Student: The target is dUTPase from Listeria booriae, with this sequence: MNIIKMLEMQNTVDTKILEKCKLSDDELFINLSIALVVEVAELANELQDFKHWKHSKKIDLIKTKEELADCIAFALALVNLDKEVVTENDIQRNFKMIDQIAADPSGTDFNDRLSTTSYLLRGASQIEEYKRSSMLFSLITFGVVNLGMSLNEIEDEYMKKSQINIQRQENNY

The starting design is a 76-residue minibinder: SDADEFFRRFLQSAIELFAEEHGVEPEDVRNGDLSDEQKREAAEFFIDVLDFNPYYLFFMTPEQIRELIEFLNSNF

Modelled complex:
Amino acid sequence: MNIIKMLEMQNTVDTKILEKCKLSDDELFINLSIALVVEVAELANELQDFKHWKHSKKIDLIKTKEELADCIAFALALVNLDKEVVTENDIQRNFKMIDQIAADPSGTDFNDRLSTTSYLLRGASQIEEYKRSSMLFSLITFGVVNLGMSLNEIEDEYMKKSQINIQRQENNY
Amino acid sequence: SDADEFFRRFLQSAIELFAEEHGVEPEDVRNGDLSDEQKREAAEFFIDVLDFNPYYLFFMTPEQIRELIEFLNSNF
């Protein structure tokens, strides 16, 4: 996984969107913060863990992974907007630790997916400068631990979604 | 058990990363067989890892958090 390339890709997407509308940084932060909360809620909605009233909870894993990619996109946009923060050393350090978990997922299935989803939703609703990068890496870790994704699979889902979004902007969407 | 397994892997991974970055042996980190400056750097490293990705704390029981604090205080 190359976080720097994902940040660059997201900046490309956002630059194309902003060519068509002018927003101050404060307006953009509010919009992206709301969008992140909505996408984490949509991820929770696809997982269905909170829906105690449903008899059958069949998960569409393809759509669930797409919702995770949308969450990651808005988290990347928030990191790009803050510009202050994520050193190469911090990225490399955390990437190595997440990569070790991805390479050997044994013992990672104890995590209560409902409680973790609740944590992500609370984190998104309280997004601050410090929590932007933490939220990004928490979402990546969720993909690895709770969805059984490799880091390459998470990156591929993000890049696929981002390319679709660029094409939609170029086609006057 | 699963929480215990994740905690041990987190601790091992963080120890190995610090050892690699600072040119020391993982066993010396685990035992606190470090200079005073290296001990300060190790304590800061563990705090920075948790501060950057608090998802790791969600996998820890209160007993494991106390064990982590005791490890940091005893060794660093």

How does it sit on the target?

Tutor: It has no reliably predicted placement. Every structure here, and every gain, loss or tie, is a computed estimate rather than a measurement.

Student: What does F58H do in the binder's fourth helix?

Tutor: This candidate scores about level with the start, which remains the working design. Neither ring gives a settled pose, so there are no contacts to compare.

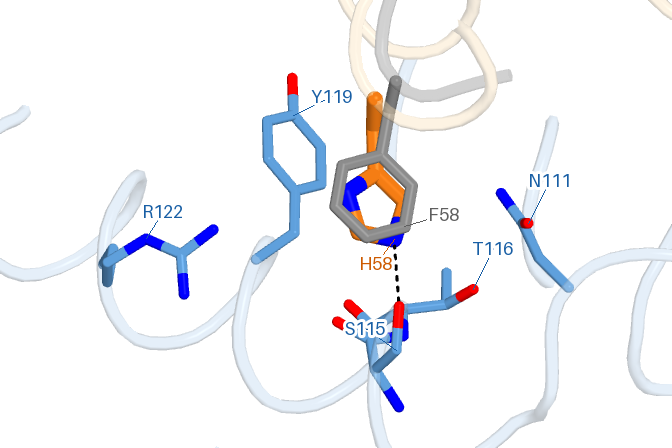
F58H near target N111, T116 and Y119, with the old side chain gray, the new one orange and target residues blue. Dashes in these pictures mark polar contacts in a single prediction; the text goes by what most predictions agree on, which may be fewer bonds.

Student: And next door, F59Q?

Tutor: It underperforms in silico and is dropped. A polar amide replaces the ring, but placement stays uncertain and contacts offer no explanation.

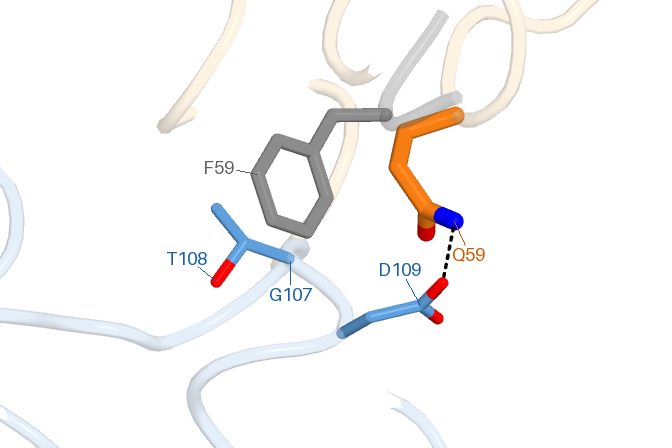
F59Q near target G107, T108 and D109, with the old binder overlaid on the new pose.

Student: What about E16F/F59Y?

Tutor: The pair scores below the start. The first helix swaps an acid for a ring and the fourth gains a hydroxyl. The pose is still unresolved, and neither change can be singled out.

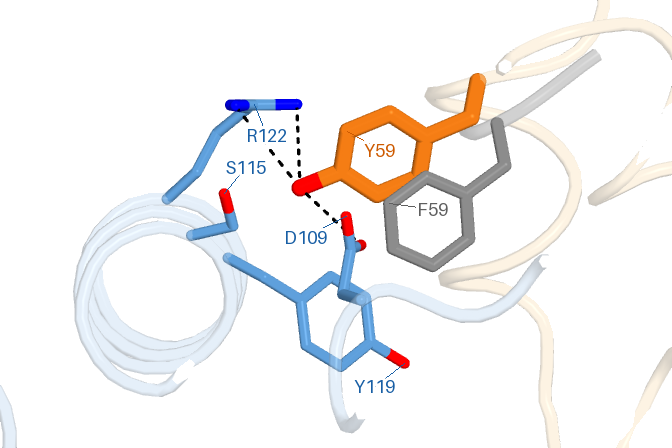
F59Y near target D109, S115, Y119 and R122, with the old binder overlaid on the new pose.

Student: How does L17F fare in the first helix?

Tutor: It also underperforms, so the start stays. The side chain is bulkier, but there is no trustworthy interface to show why that matters.

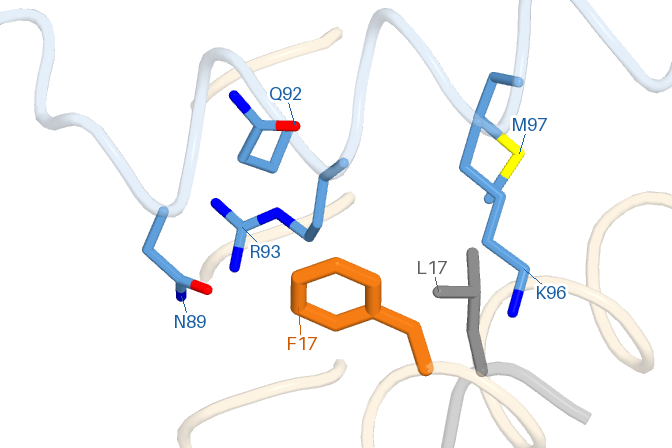
L17F near target R93, K96 and M97.

Student: And Y56F/F59S?

Tutor: This candidate outperforms the start in silico and becomes the working design. A confident pose appears, with binder F56 against target M97 and I101, and binder S59 just grazing target N111. Losing the hydroxyl plausibly suits that greasy patch, though the credit belongs to both changes jointly.

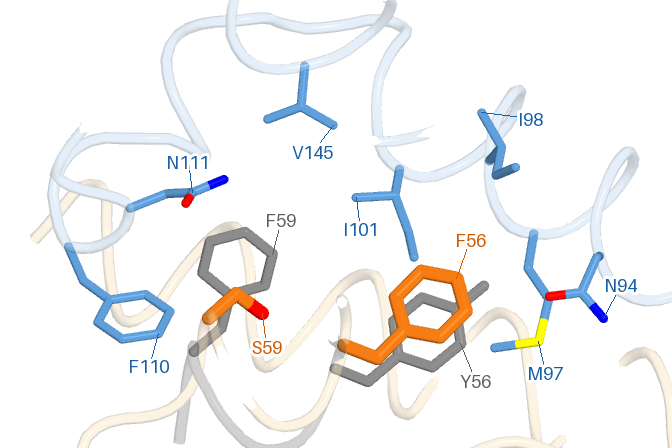
Y56F/F59S near target M97, I98, I101 and N111.

Student: What happens with E21Y in the first helix?

Tutor: It scores far below the working design. Binder E21 lies against target R93 and forms a salt bridge with it. Neutral tyrosine cannot supply that charge pairing, which may be why the pose becomes uncertain.

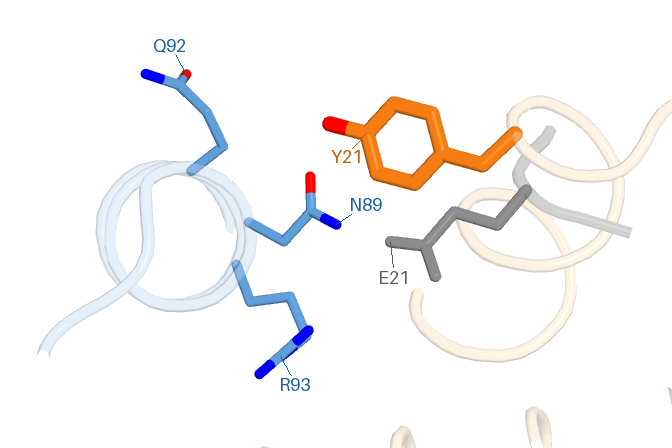
E21Y near target N89, Q92 and R93.

Student: And E21N/Y55T?

Tutor: This pair underperforms badly, with no dependable pose. Asparagine again removes the charge facing target R93. Binder Y55, in the fourth helix, hydrogen-bonds to target N111, N146 and, through a backbone bond, S138, while nestling among T116, S138, T141, F142 and V145. Threonine is probably too short for that role, but either change could be responsible.

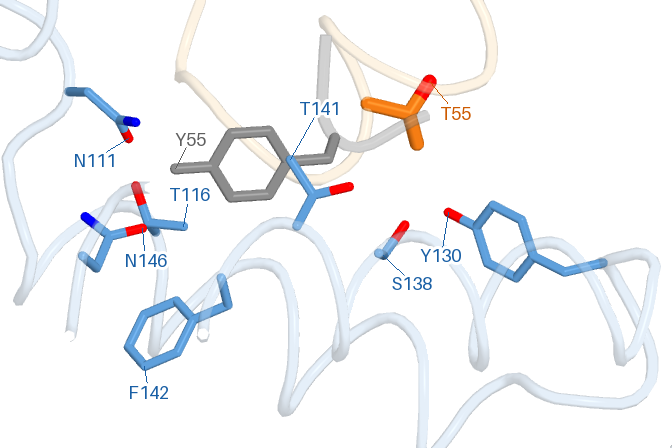
Y55T overlaid on the earlier pose, near target N111, T116, F142 and N146.

Student: What does F58H do on the current working design?

Tutor: Here it scores above, and is carried forward. Histidine rests on target Y119 just as phenylalanine does. Elsewhere, binder F52 gains contact with target I91 but loses a backbone hydrogen bond to S134, and binder L17 leaves target R93. Those shifts do not clearly explain the gain, but the earlier tie shows that a change's effect can depend on its background.

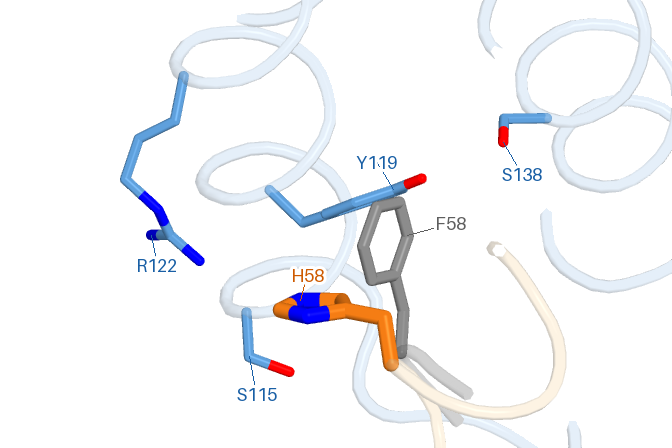
F58H near target S115, Y119, R122 and S138.

Student: How about E20Y in the first helix?

Tutor: It falls far below the working design and loses its settled placement. Binder E20 only brushes target K96, so direct contact explains little. An acid near that lysine may still help electrostatically.

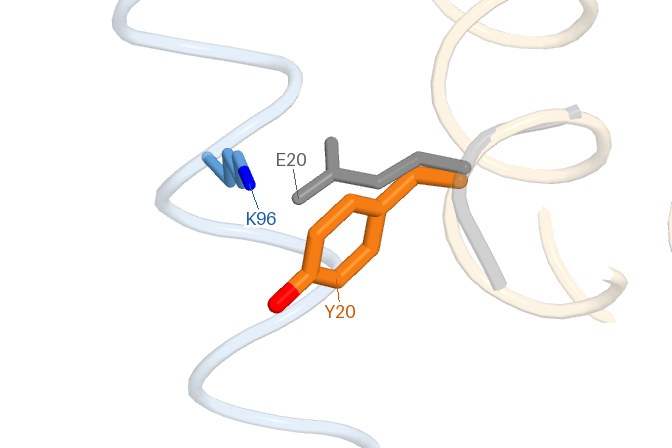
E20Y overlaid on the earlier pose, near target K96.

Student: And L17V?

Tutor: Valine outperforms leucine in silico, giving a new working design. Binder L17 touches target K96 and M97, whereas V17 keeps only K96. Lost contact hardly explains a gain, but a compact side chain may let the helix seat better, consistent with phenylalanine's earlier showing.

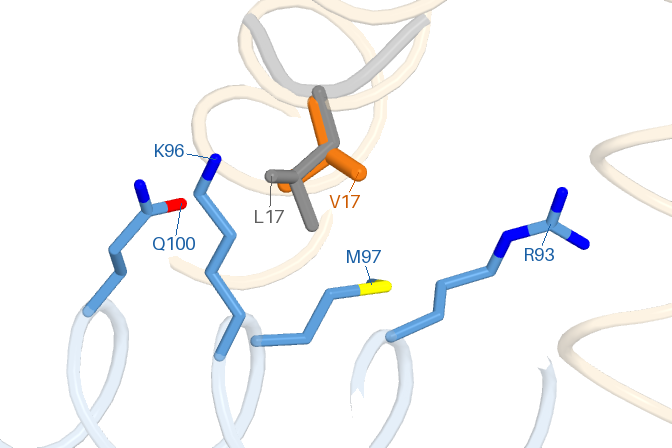
L17V near target R93, K96, M97 and Q100.

Student: What comes of Y55R?

Tutor: It scores far below the working design, and the pose is no longer credible. Binder Y55 combines hydrogen bonds to target N111 and N146 with packing around F142 and V145. Arginine can donate hydrogen bonds, but its flexible, charged chain probably suits this partly hydrophobic pocket poorly.

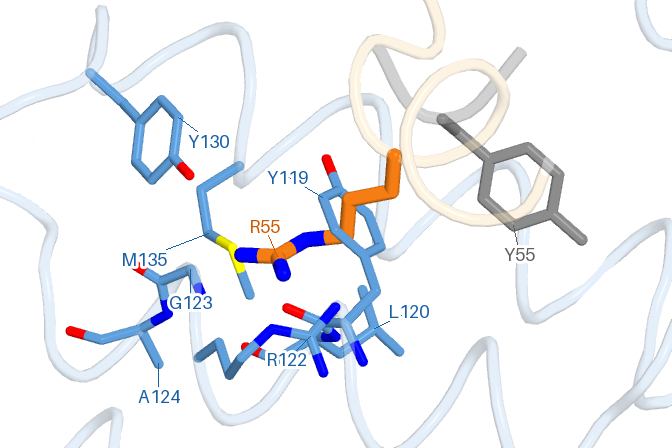
Y55R overlaid on the earlier pose, near target Y119, R122, Y130 and M135.

Student: And R9E/N53V?

Tutor: Together they underperform by a wide margin, leaving placement uncertain. Binder R9, in the first helix, forms a salt bridge with target D104, hydrogen-bonds to the backbone of I101 and leans on F110. Glutamate would put like charges together. Binder N53, in a loop, hydrogen-bonds to target N94 and T141, which valine's side chain cannot do. Both losses look costly, but their shares are unknown.

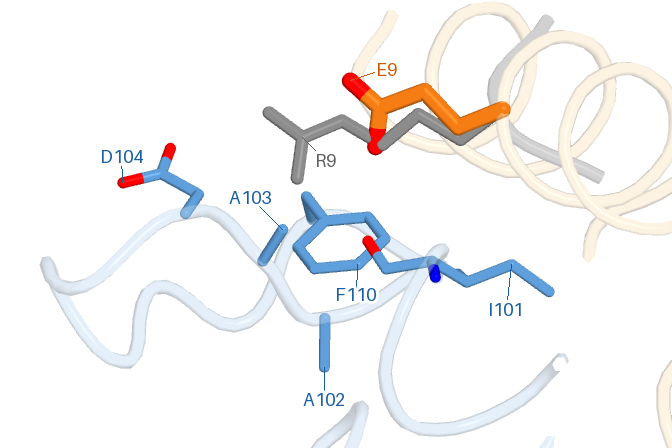
R9E overlaid on the earlier pose, near target I101, D104 and F110.

Student: What about F56L?

Tutor: The candidate scores far below the working design. Binder F56 now sits against target I98 and I101, while leucine yields no reliable pose. Being hydrophobic is apparently not enough, and the ring's size or flat shape may matter.

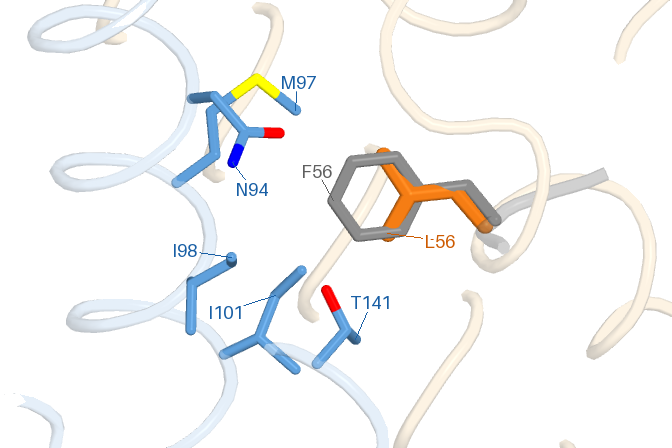
F56L near target M97, I98 and I101.

Student: And V17Q?

Tutor: Glutamine underperforms heavily, so valine stays. Binder V17's contact with target K96 gives way to an unsettled pose. A longer, polar side chain seems ill suited to a spot that prefers something compact and nonpolar.

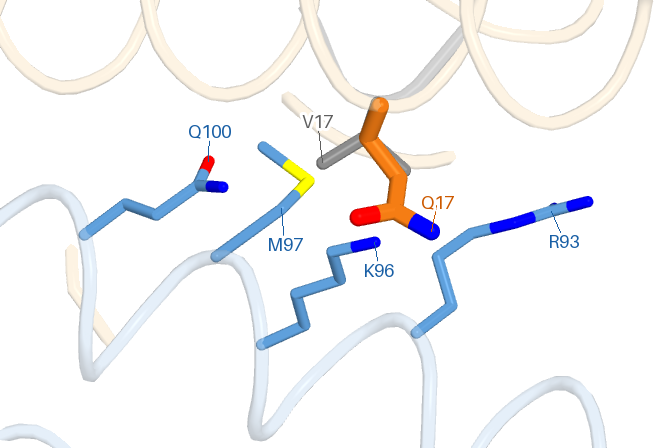
V17Q overlaid on the earlier pose, near target R93, K96, M97 and Q100.

Student: How does S13A do in the first helix?

Tutor: It scores above the working design and is kept. Binder S13 hydrogen-bonds to target Q100. Alanine gives up that bond but still touches Q100 and adds M97. Binder A14 and V17 also gain contact with M97, and binder D2 with target N111. Alanine favors helices, and its methyl may fit better beside the methionine.

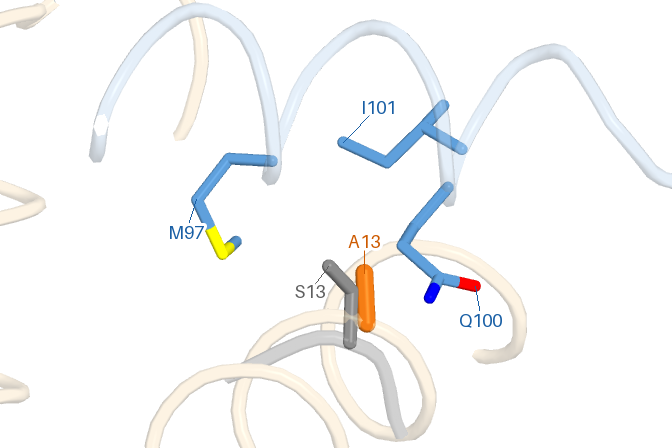
S13A near target M97, Q100 and I101.

Student: Which design comes out best overall?

Tutor: The one carrying S13A/L17V/Y56F/F58H/F59S, which scores far above the start and has a confidently predicted interface: SDADEFFRRFLQAAIEVFAEEHGVEPEDVRNGDLSDEQKREAAEFFIDVLDFNPYFLHSMTPEQIRELIEFLNSNF

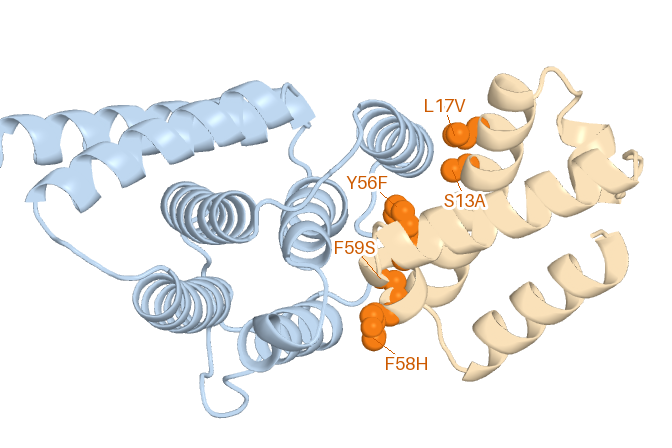
The final complex, with the target pale blue, the binder pale orange and side chains differing from the start as orange spheres.

Student: So what does this target want from a binder?

Tutor: The predictions favor nonpolar cover over target M97 and I101, supplied by binder F56 and F10, with compact A13 and V17 alongside. They favor tyrosine at binder 55, packing and hydrogen-bonding in one pocket. Near it, binder H58 rests on target Y119, and S59 hydrogen-bonds to target N111 in the final model.

They also favor complementary charges, with binder E21 facing target R93, E20 facing K96 and R9 facing D104, plus binder N53 bonding to target N94 and T141. The evidence for R9 and N53 comes only from their joint replacement.

By these predictions, avoid trading the acids at binder 20 and 21 for tyrosine, replacing the rings at 55 and 56 with nonaromatic side chains, or putting anything bulky or long and polar at 17.